# Fitting a nanobody to a STAS/SEC14 domain protein

A helical surface that mixes charged side chains with aliphatic and aromatic ones poses a chemical problem: a binder must cover the greasy parts without stranding polar groups away from water. Here that surface belongs to a STAS/SEC14 domain-containing protein from Alteromonadales, and the binder is a 116-residue nanobody. All structures and binding outcomes are a model's predictions, not measurements.

Target sequence: MKQHGSYQLELRDRTIIVRFTAAWNRETAESMCRDFLELAQTLAAKPWACLVDLRDWGLGGPEVMEPIFEVNHWCAANNQQFEAVVCSKQLQQFFIQQLHTALPNTESRFFETEAEALDWLNDKGFC

Starting nanobody: QVQLVESGGGLVQPRGSLRLSCAASGFLFGLLFMSWYRQAPGKEREMVSTIFFFFDYENYSDSVKGRFTISRDNAKNTVYLHMNSLKPEDTAVYYCNATFPKMTPWGQGTQVTVSS

The two are predicted to dock like this:
């Protein structure tokens, strides 16, 4: 099945920045998870952080949650310390909050703007 | 209620190969992924490789990438670590674990010794 929606990934020092765009299907979620893990495995031995930009994200069904939930458990076991989430809609926030149950030791916070999210991560010593 | 049994360790010459097995039994509902870790004497335990069950992906630490391959046999609930081009620095106790939403059982470990 073809990917629907898209994403962009960027590694800035020890912070992974990922941007979600449009509504996703499973193929897009799996593709993002693979690309994300390729970056994250290079960081796994020491603390790292993530910024997730959801402002243009159109969500997805339960099949999108499964691979992301699995990856979040891996991140928790492999030194992810912080996650800043930039979102513009409560439904985006609710979706991600369900996935954060896999990140019990990662400090997560929601922001309306990327600038606020970056300021918070900078205060923690990241990007 | 989940048991993991590693096997296949042993003494091997440099540049040799081994295949480790991790057989999972018990109530496996909710299993997300399985990983291999290793711990050499005097060192901290380190991740070696992970195989993800809900999408087709495996990852590897940089120290083993290109030499080790992880695989699974879902019918036997077993994960394998195929180790090639072995080096003395690969000497360690190798452990598998399995990650569920609320628990992470570990096996007892299997010793791999690469002689010099």
């Amino acid at each position: 099945m073809k990917q629907h929606g898209s994403y962009q990934l960027e590694l800035r020092d020890r912070t992974i920045i990922v941007r979600f765009t449009a509504a996703w299907n499973r193929e897009t979620a799996e593709s993002m998870c693979r690309d994300f893990l390729e970056l994250a495995q290079t960081l796994a031995a020491k603390p790292w952080a993530c910024l997730v930009d959801l402002r243009d994200w159109g969500l997805g069904g339960p099949e999108v949650m499964e691979p992301i939930f699995e990856v979040n458990h891996w991140c928790a076991a492999n030194n992810q310390q912080f996650e800043a989430v930039v979102c513009s809609k409560q439904l985006q926030q609710f979706f991600i909050q369900q996935l954060h149950t896999a990140l019990p030791n990662t400090e997560s916070r929601f922001f309306e703007t990327e600038a606020e999210a970056l300021d918070w991560l900078n205060d923690k010593g990241f990007c | 209620q989940v048991q993991l049994v590693e096997s296949g360790g042993g003494l091997v010459q440099p540049r040799g190969s081994l295949r480790l097995s991790c057989a999972a039994s018990g109530f496996l509902f909710g299993l997300l992924f399985m990983s291999w870790y290793r711990q050499a004497p005097g060192k901290e335990r380190e991740m070696v490789s992970t195989i993800f069950f809900f999408f087709d992906y495996e990852n590897y630490s940089d120290s083993v990438k290109g030499r080790f391959t992880i695989s699974r046999d879902n019918a036997k609930n077993t994960v394998y670590l195929h180790m090639n081009s072995l080096k003395p620095e690969d000497t360690a106790v190798y452990y598998c674990n399995a990650t569920f939403p609320k628990m992470t059982p570990w096996g007892q470990g299997t010793q791999v010794t690469v002689s010099s």

Numbering is sequential along each chain, not by antibody convention. The starting nanobody is the first running best.

Trial 1. T99→W enlarges a CDR3 residue that rests against target H73. In the model, the variant seems to bind less strongly than the running best. The tryptophan meets target A77 instead, suggesting that the ring does not fit the threonine's place in this setting.

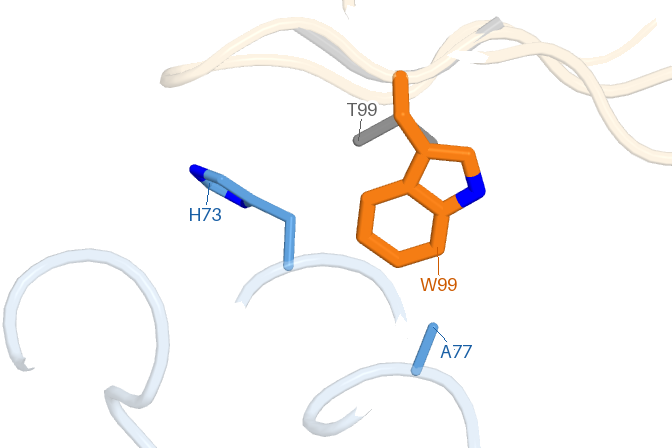
T99→W, with the old side chain gray, the new one orange, and target H73 and A77 blue. Dashes in these pictures mark polar contacts in a single prediction; the description keeps to bonds found in a majority of the models.

Trial 2. F52→D replaces a CDR2 ring lying against target L37, E70 and W74. With this change, the complex is predicted to form far less readily. No reliable binding arrangement emerges, probably because aspartate removes nonpolar surface and brings negative charge near target E70.

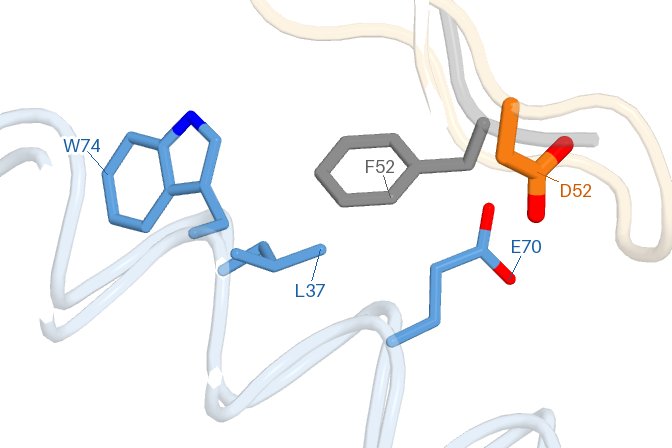
F52→D overlaid on the earlier pose, with target L37, E70 and W74.

Trial 3. D56→E lengthens a CDR2 residue whose backbone hydrogen-bonds to target R34. Modeling suggests that the binder retains its affinity. Glutamate only grazes that arginine, so the original bond may matter little. The aspartate stays.

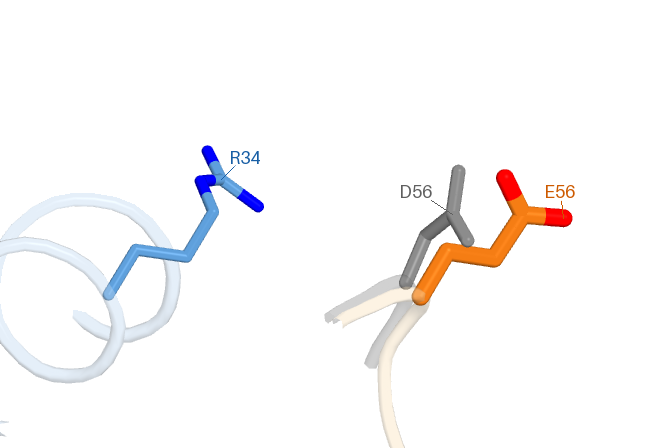
D56→E beside target R34.

Trial 4. L32→N puts an amide in place of a CDR1 leucine touching target H73. The prediction is an affinity gain, and this becomes the running best. Asparagine contacts both E70 and H73 of the target, while new hydrogen bonds join the binder's F33 backbone to target E70 and binder N59 to target Q41. A polar side chain plausibly suits these neighbors better.

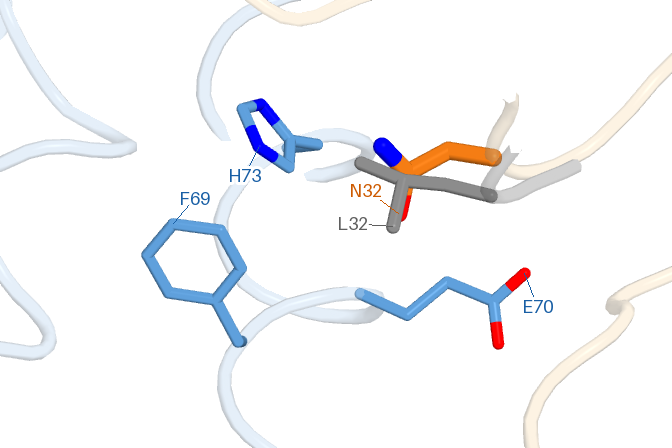
L32→N with target F69, E70 and H73.

Trial 5. F52→S + F55→W + D56→E + P101→L alters two loops. Binder F52 touches target L37, E70 and W74, and binder F55 spans target E30, C33, R34, L37, P67 and V71. Binder D56 and P101 meet target R34 and H73, respectively. The substitutions greatly reduce predicted affinity. The model cannot place the binder with confidence; losing the F52 ring is a plausible cause, though not isolated here.

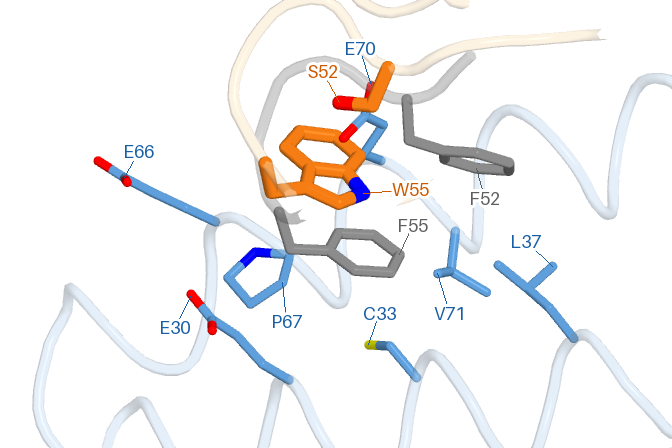
F55→W and F52→S overlaid on the earlier pose, near target E30, C33, L37 and E70.

Trial 6. T99→W returns, now replacing a threonine with no steady target contact. The modeled variant appears to bind far less strongly than the running best. Tryptophan reaches target H73 and A77, but binder P101 leaves that histidine and binder F33 loses its bond to target E70. The added bulk may unsettle its neighbors.

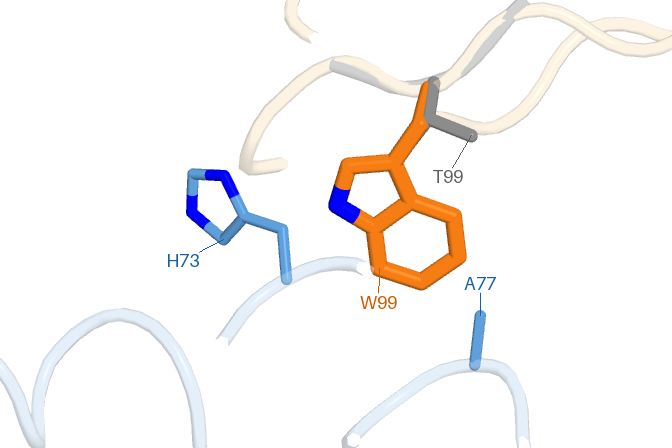
T99→W with target H73 and A77.

Trial 7. F55→L shrinks the CDR2 side chain spanning target E30, C33, R34, L37, P67 and V71. The complex is then expected to form less readily. Leucine keeps the first three partners and gains a backbone bond to target E70, but binder N32 and F33 lose contact with that glutamate. Shorter reach may explain the cost in this setting.

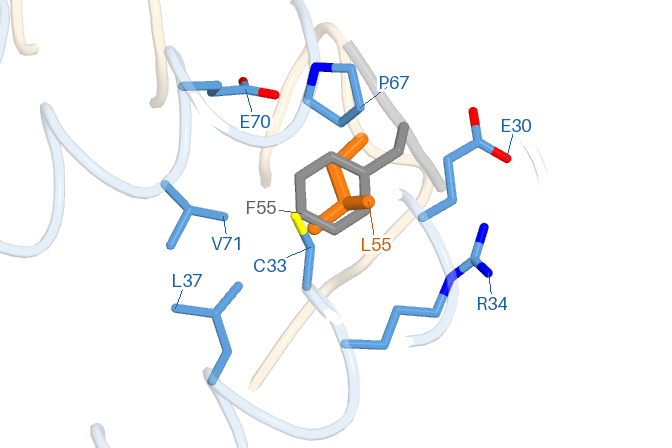
F55→L among target E30, C33, R34, L37, P67, E70 and V71.

Trial 8. N32→S + F52→A + F55→L + Y57→D trims the binder's contact with target E70 and H73, along with three rings touching target L37. Binder Y57 also hydrogen-bonds to target E38. Modeling suggests a large loss of affinity. No dependable complex emerges, perhaps because so much aromatic surface disappears and the new aspartate would face a glutamate.

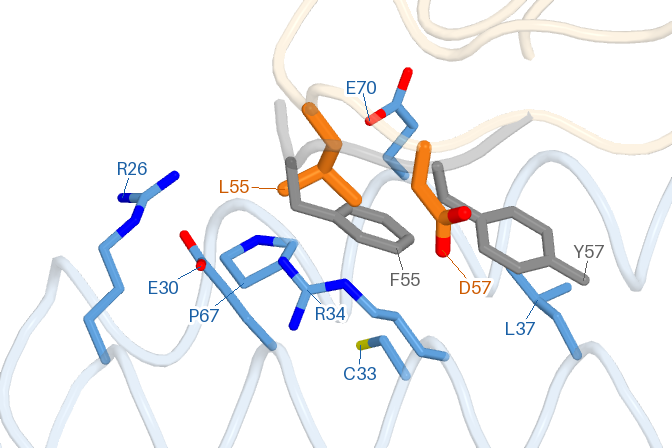
F55→L and Y57→D overlaid on the earlier pose, near target E30, C33, R34 and L37.

Trial 9. N32→H + F52→I + F54→G + D56→N changes three residues touching target E70 and one bonded to target R34. The computed result is a steep affinity loss. The binder's placement is uncertain. Removing two rings and adding a flexible glycine could loosen CDR2, but no single change can be blamed.

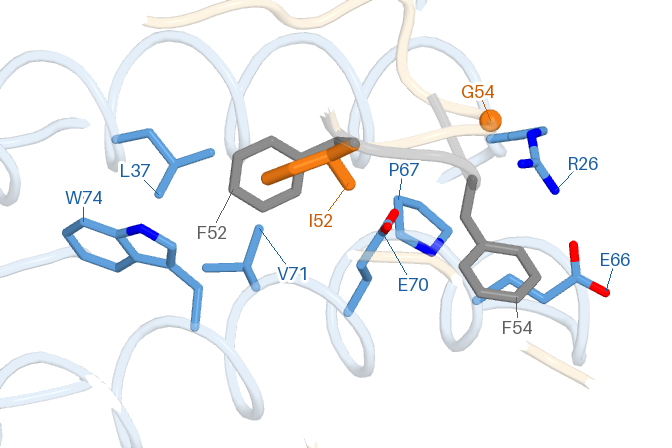
F52→I and F54→G overlaid on the earlier pose, near target R26, L37, E70 and W74.

Trial 10. L28→T + F55→L + N59→V + T99→W replaces the broad ring at binder position 55, an asparagine hydrogen-bonded to target Q41, and two residues without steady contacts, L28 and T99. Together the substitutions enhance predicted affinity, and all four carry forward. Binder T28 stays off the target, L55 makes backbone bonds to target R34 and E70, V59 rests on target Q41, and W99 hydrogen-bonds to target H73. Binder Y37 and T50 gain bonds to target N78 and W74, respectively. Two of these changes are unfavorable alone, so their effects may depend on context or be outweighed.

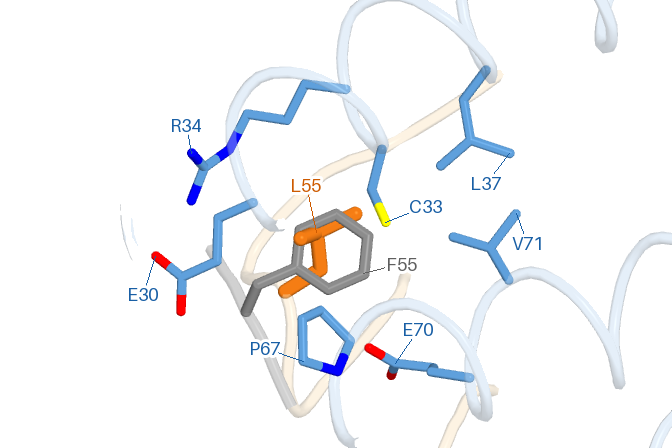
F55→L with target E30, C33, R34, L37, P67, E70 and V71.

Trial 11. K102→G removes a CDR3 side chain with no steady target contact. The variant seems, by prediction, to bind about as strongly as the running best. Glycine also stays clear of the target, which likely explains the tolerance. The change is not kept.

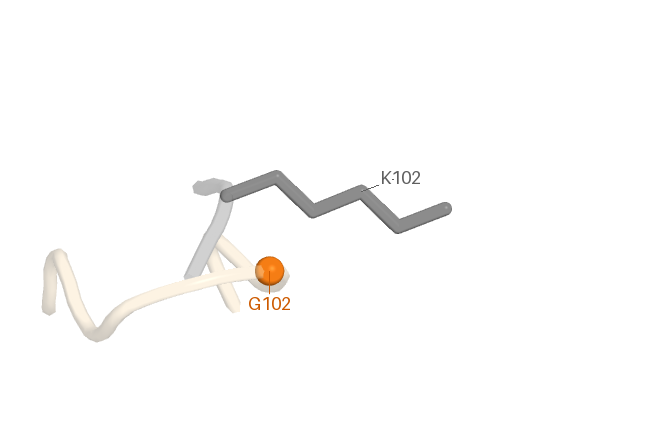
K102→G, with the old binder overlaid on the new pose.

Trial 12. V59→N restores the original residue where valine touches target Q41. With this reversal, the complex is predicted to form much less readily. Asparagine regains its hydrogen bond to that glutamine, yet binder T50 loses contact with target W74. This isolates valine as important in the running best, perhaps because nonpolar packing is worth more here than a bond that water can also supply.

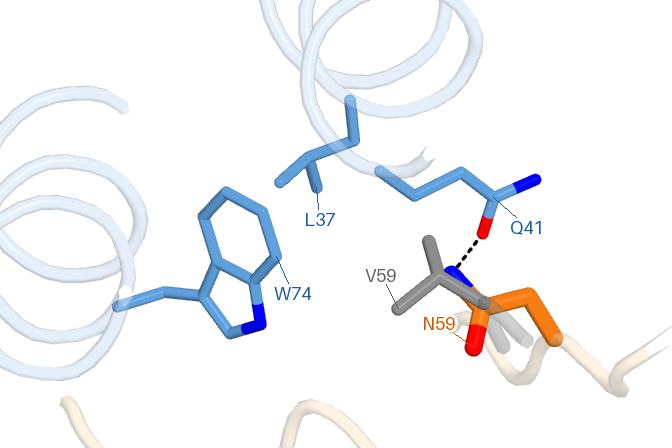
V59→N with target L37, Q41 and W74.

Trial 13. F54→V shrinks a CDR2 residue that lies against target E70 and bonds to it through the backbone. Modeling suggests that the binder gains affinity, making this the running best. Valine keeps both interactions and adds target E66, while binder F52 reaches target V71 and binder F33 regains its bond to target E70. A compact side chain may let the loop settle closer.

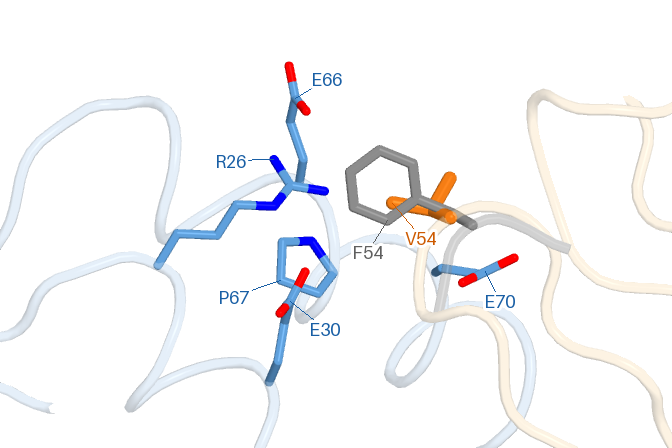
F54→V with target R26, E30, E66, P67 and E70.

Trial 14. F52→M + L55→D + Y57→W + W99→Q changes residues whose target partners include W74, E30, E38 and H73, respectively. The substitutions sharply reduce predicted affinity. The model finds no convincing arrangement. Loss of the F52 ring and a new negative charge near target E30 are both possible causes.

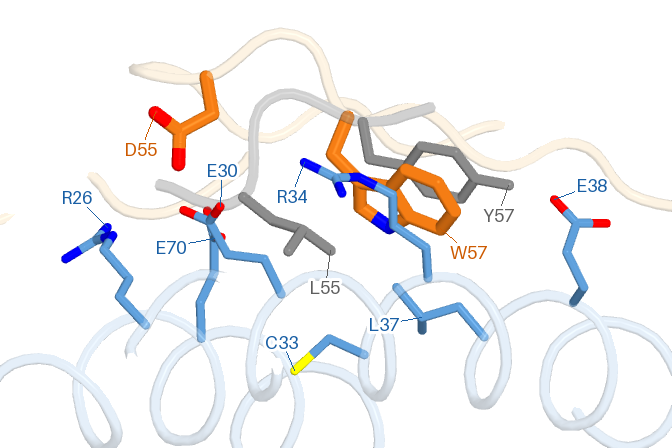
L55→D and Y57→W overlaid on the earlier pose, near target E30, R34, L37 and E38.

Trial 15. P101→G replaces a CDR3 proline that now lacks steady target contact. The modeled variant appears to bind about as strongly as the running best. Glycine makes no steady contact either. Binder M103 gains target A77, perhaps offsetting contacts lost by binder F33 and F52. The proline stays.

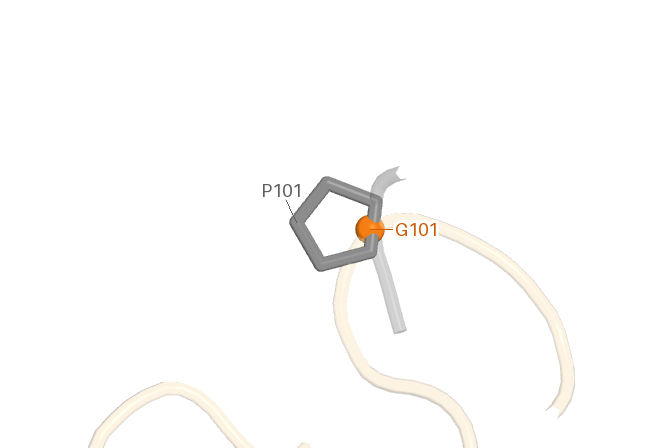
P101→G in close-up.

Trial 16. F33→I replaces a CDR1 residue whose ring lies against target H73 and W74 and whose backbone bonds to target E70. The complex is then expected to form far less readily. Isoleucine touches all three, but the backbone bond disappears, as do binder Y37's bond to target N78 and binder K65's salt bridge to target E38. The flat ring may help orient the whole nanobody.

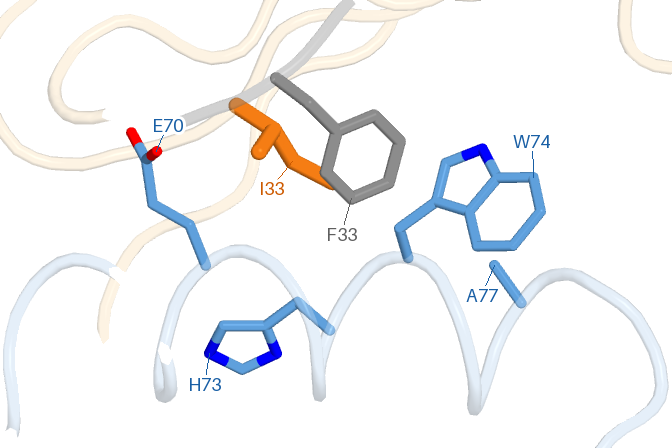
F33→I with target E70, H73, W74 and A77.

Trial 17. T50→A trims a CDR2 residue that touches and hydrogen-bonds to target W74. The substitution is roughly neutral for predicted affinity. Alanine scarcely reaches the tryptophan, suggesting that this contact is dispensable. The threonine stays.

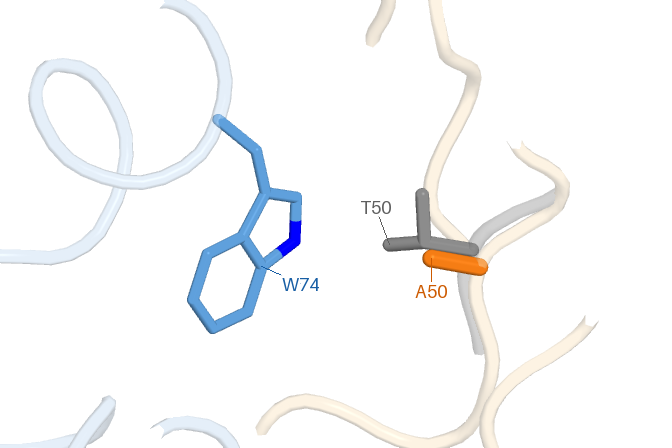
T50→A beside target W74.

The overall best is the trial 13 design, carrying L28→T + L32→N + F54→V + F55→L + N59→V + T99→W. It is predicted to bind far better than the start, with a confidently modeled interface.

Final sequence: QVQLVESGGGLVQPRGSLRLSCAASGFTFGLNFMSWYRQAPGKEREMVSTIFFVLDYEVYSDSVKGRFTISRDNAKNTVYLHMNSLKPEDTAVYYCNAWFPKMTPWGQGTQVTVSS

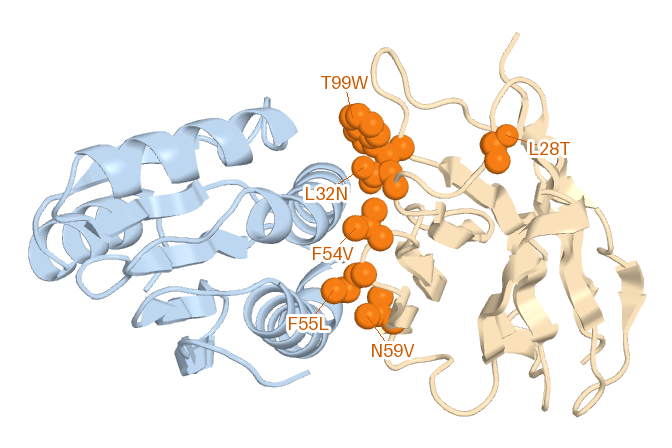
The final complex, with the target pale blue, the binder pale orange, and side chains that differ from the start as orange spheres.

The predictions favor an aromatic core, with binder F33 against target H73 and W74, and binder F52 against target L37, E70, V71 and W74. Around it they favor polar asparagine at binder position 32 and compact valines at 54 and 59. Target E70 takes backbone hydrogen bonds from binder residues 33 and 53 to 55. Target E38 pairs with binder Y57 and K65, though neither is tested alone.

Binder L55 and W99 appear in a favored design only in combination, while positions 50, 56, 101 and 102 tolerate the single changes tried. The predictions argue against removing either core ring, putting an acid at binder position 52, or trading the valine at 59 for asparagine merely to gain a hydrogen bond.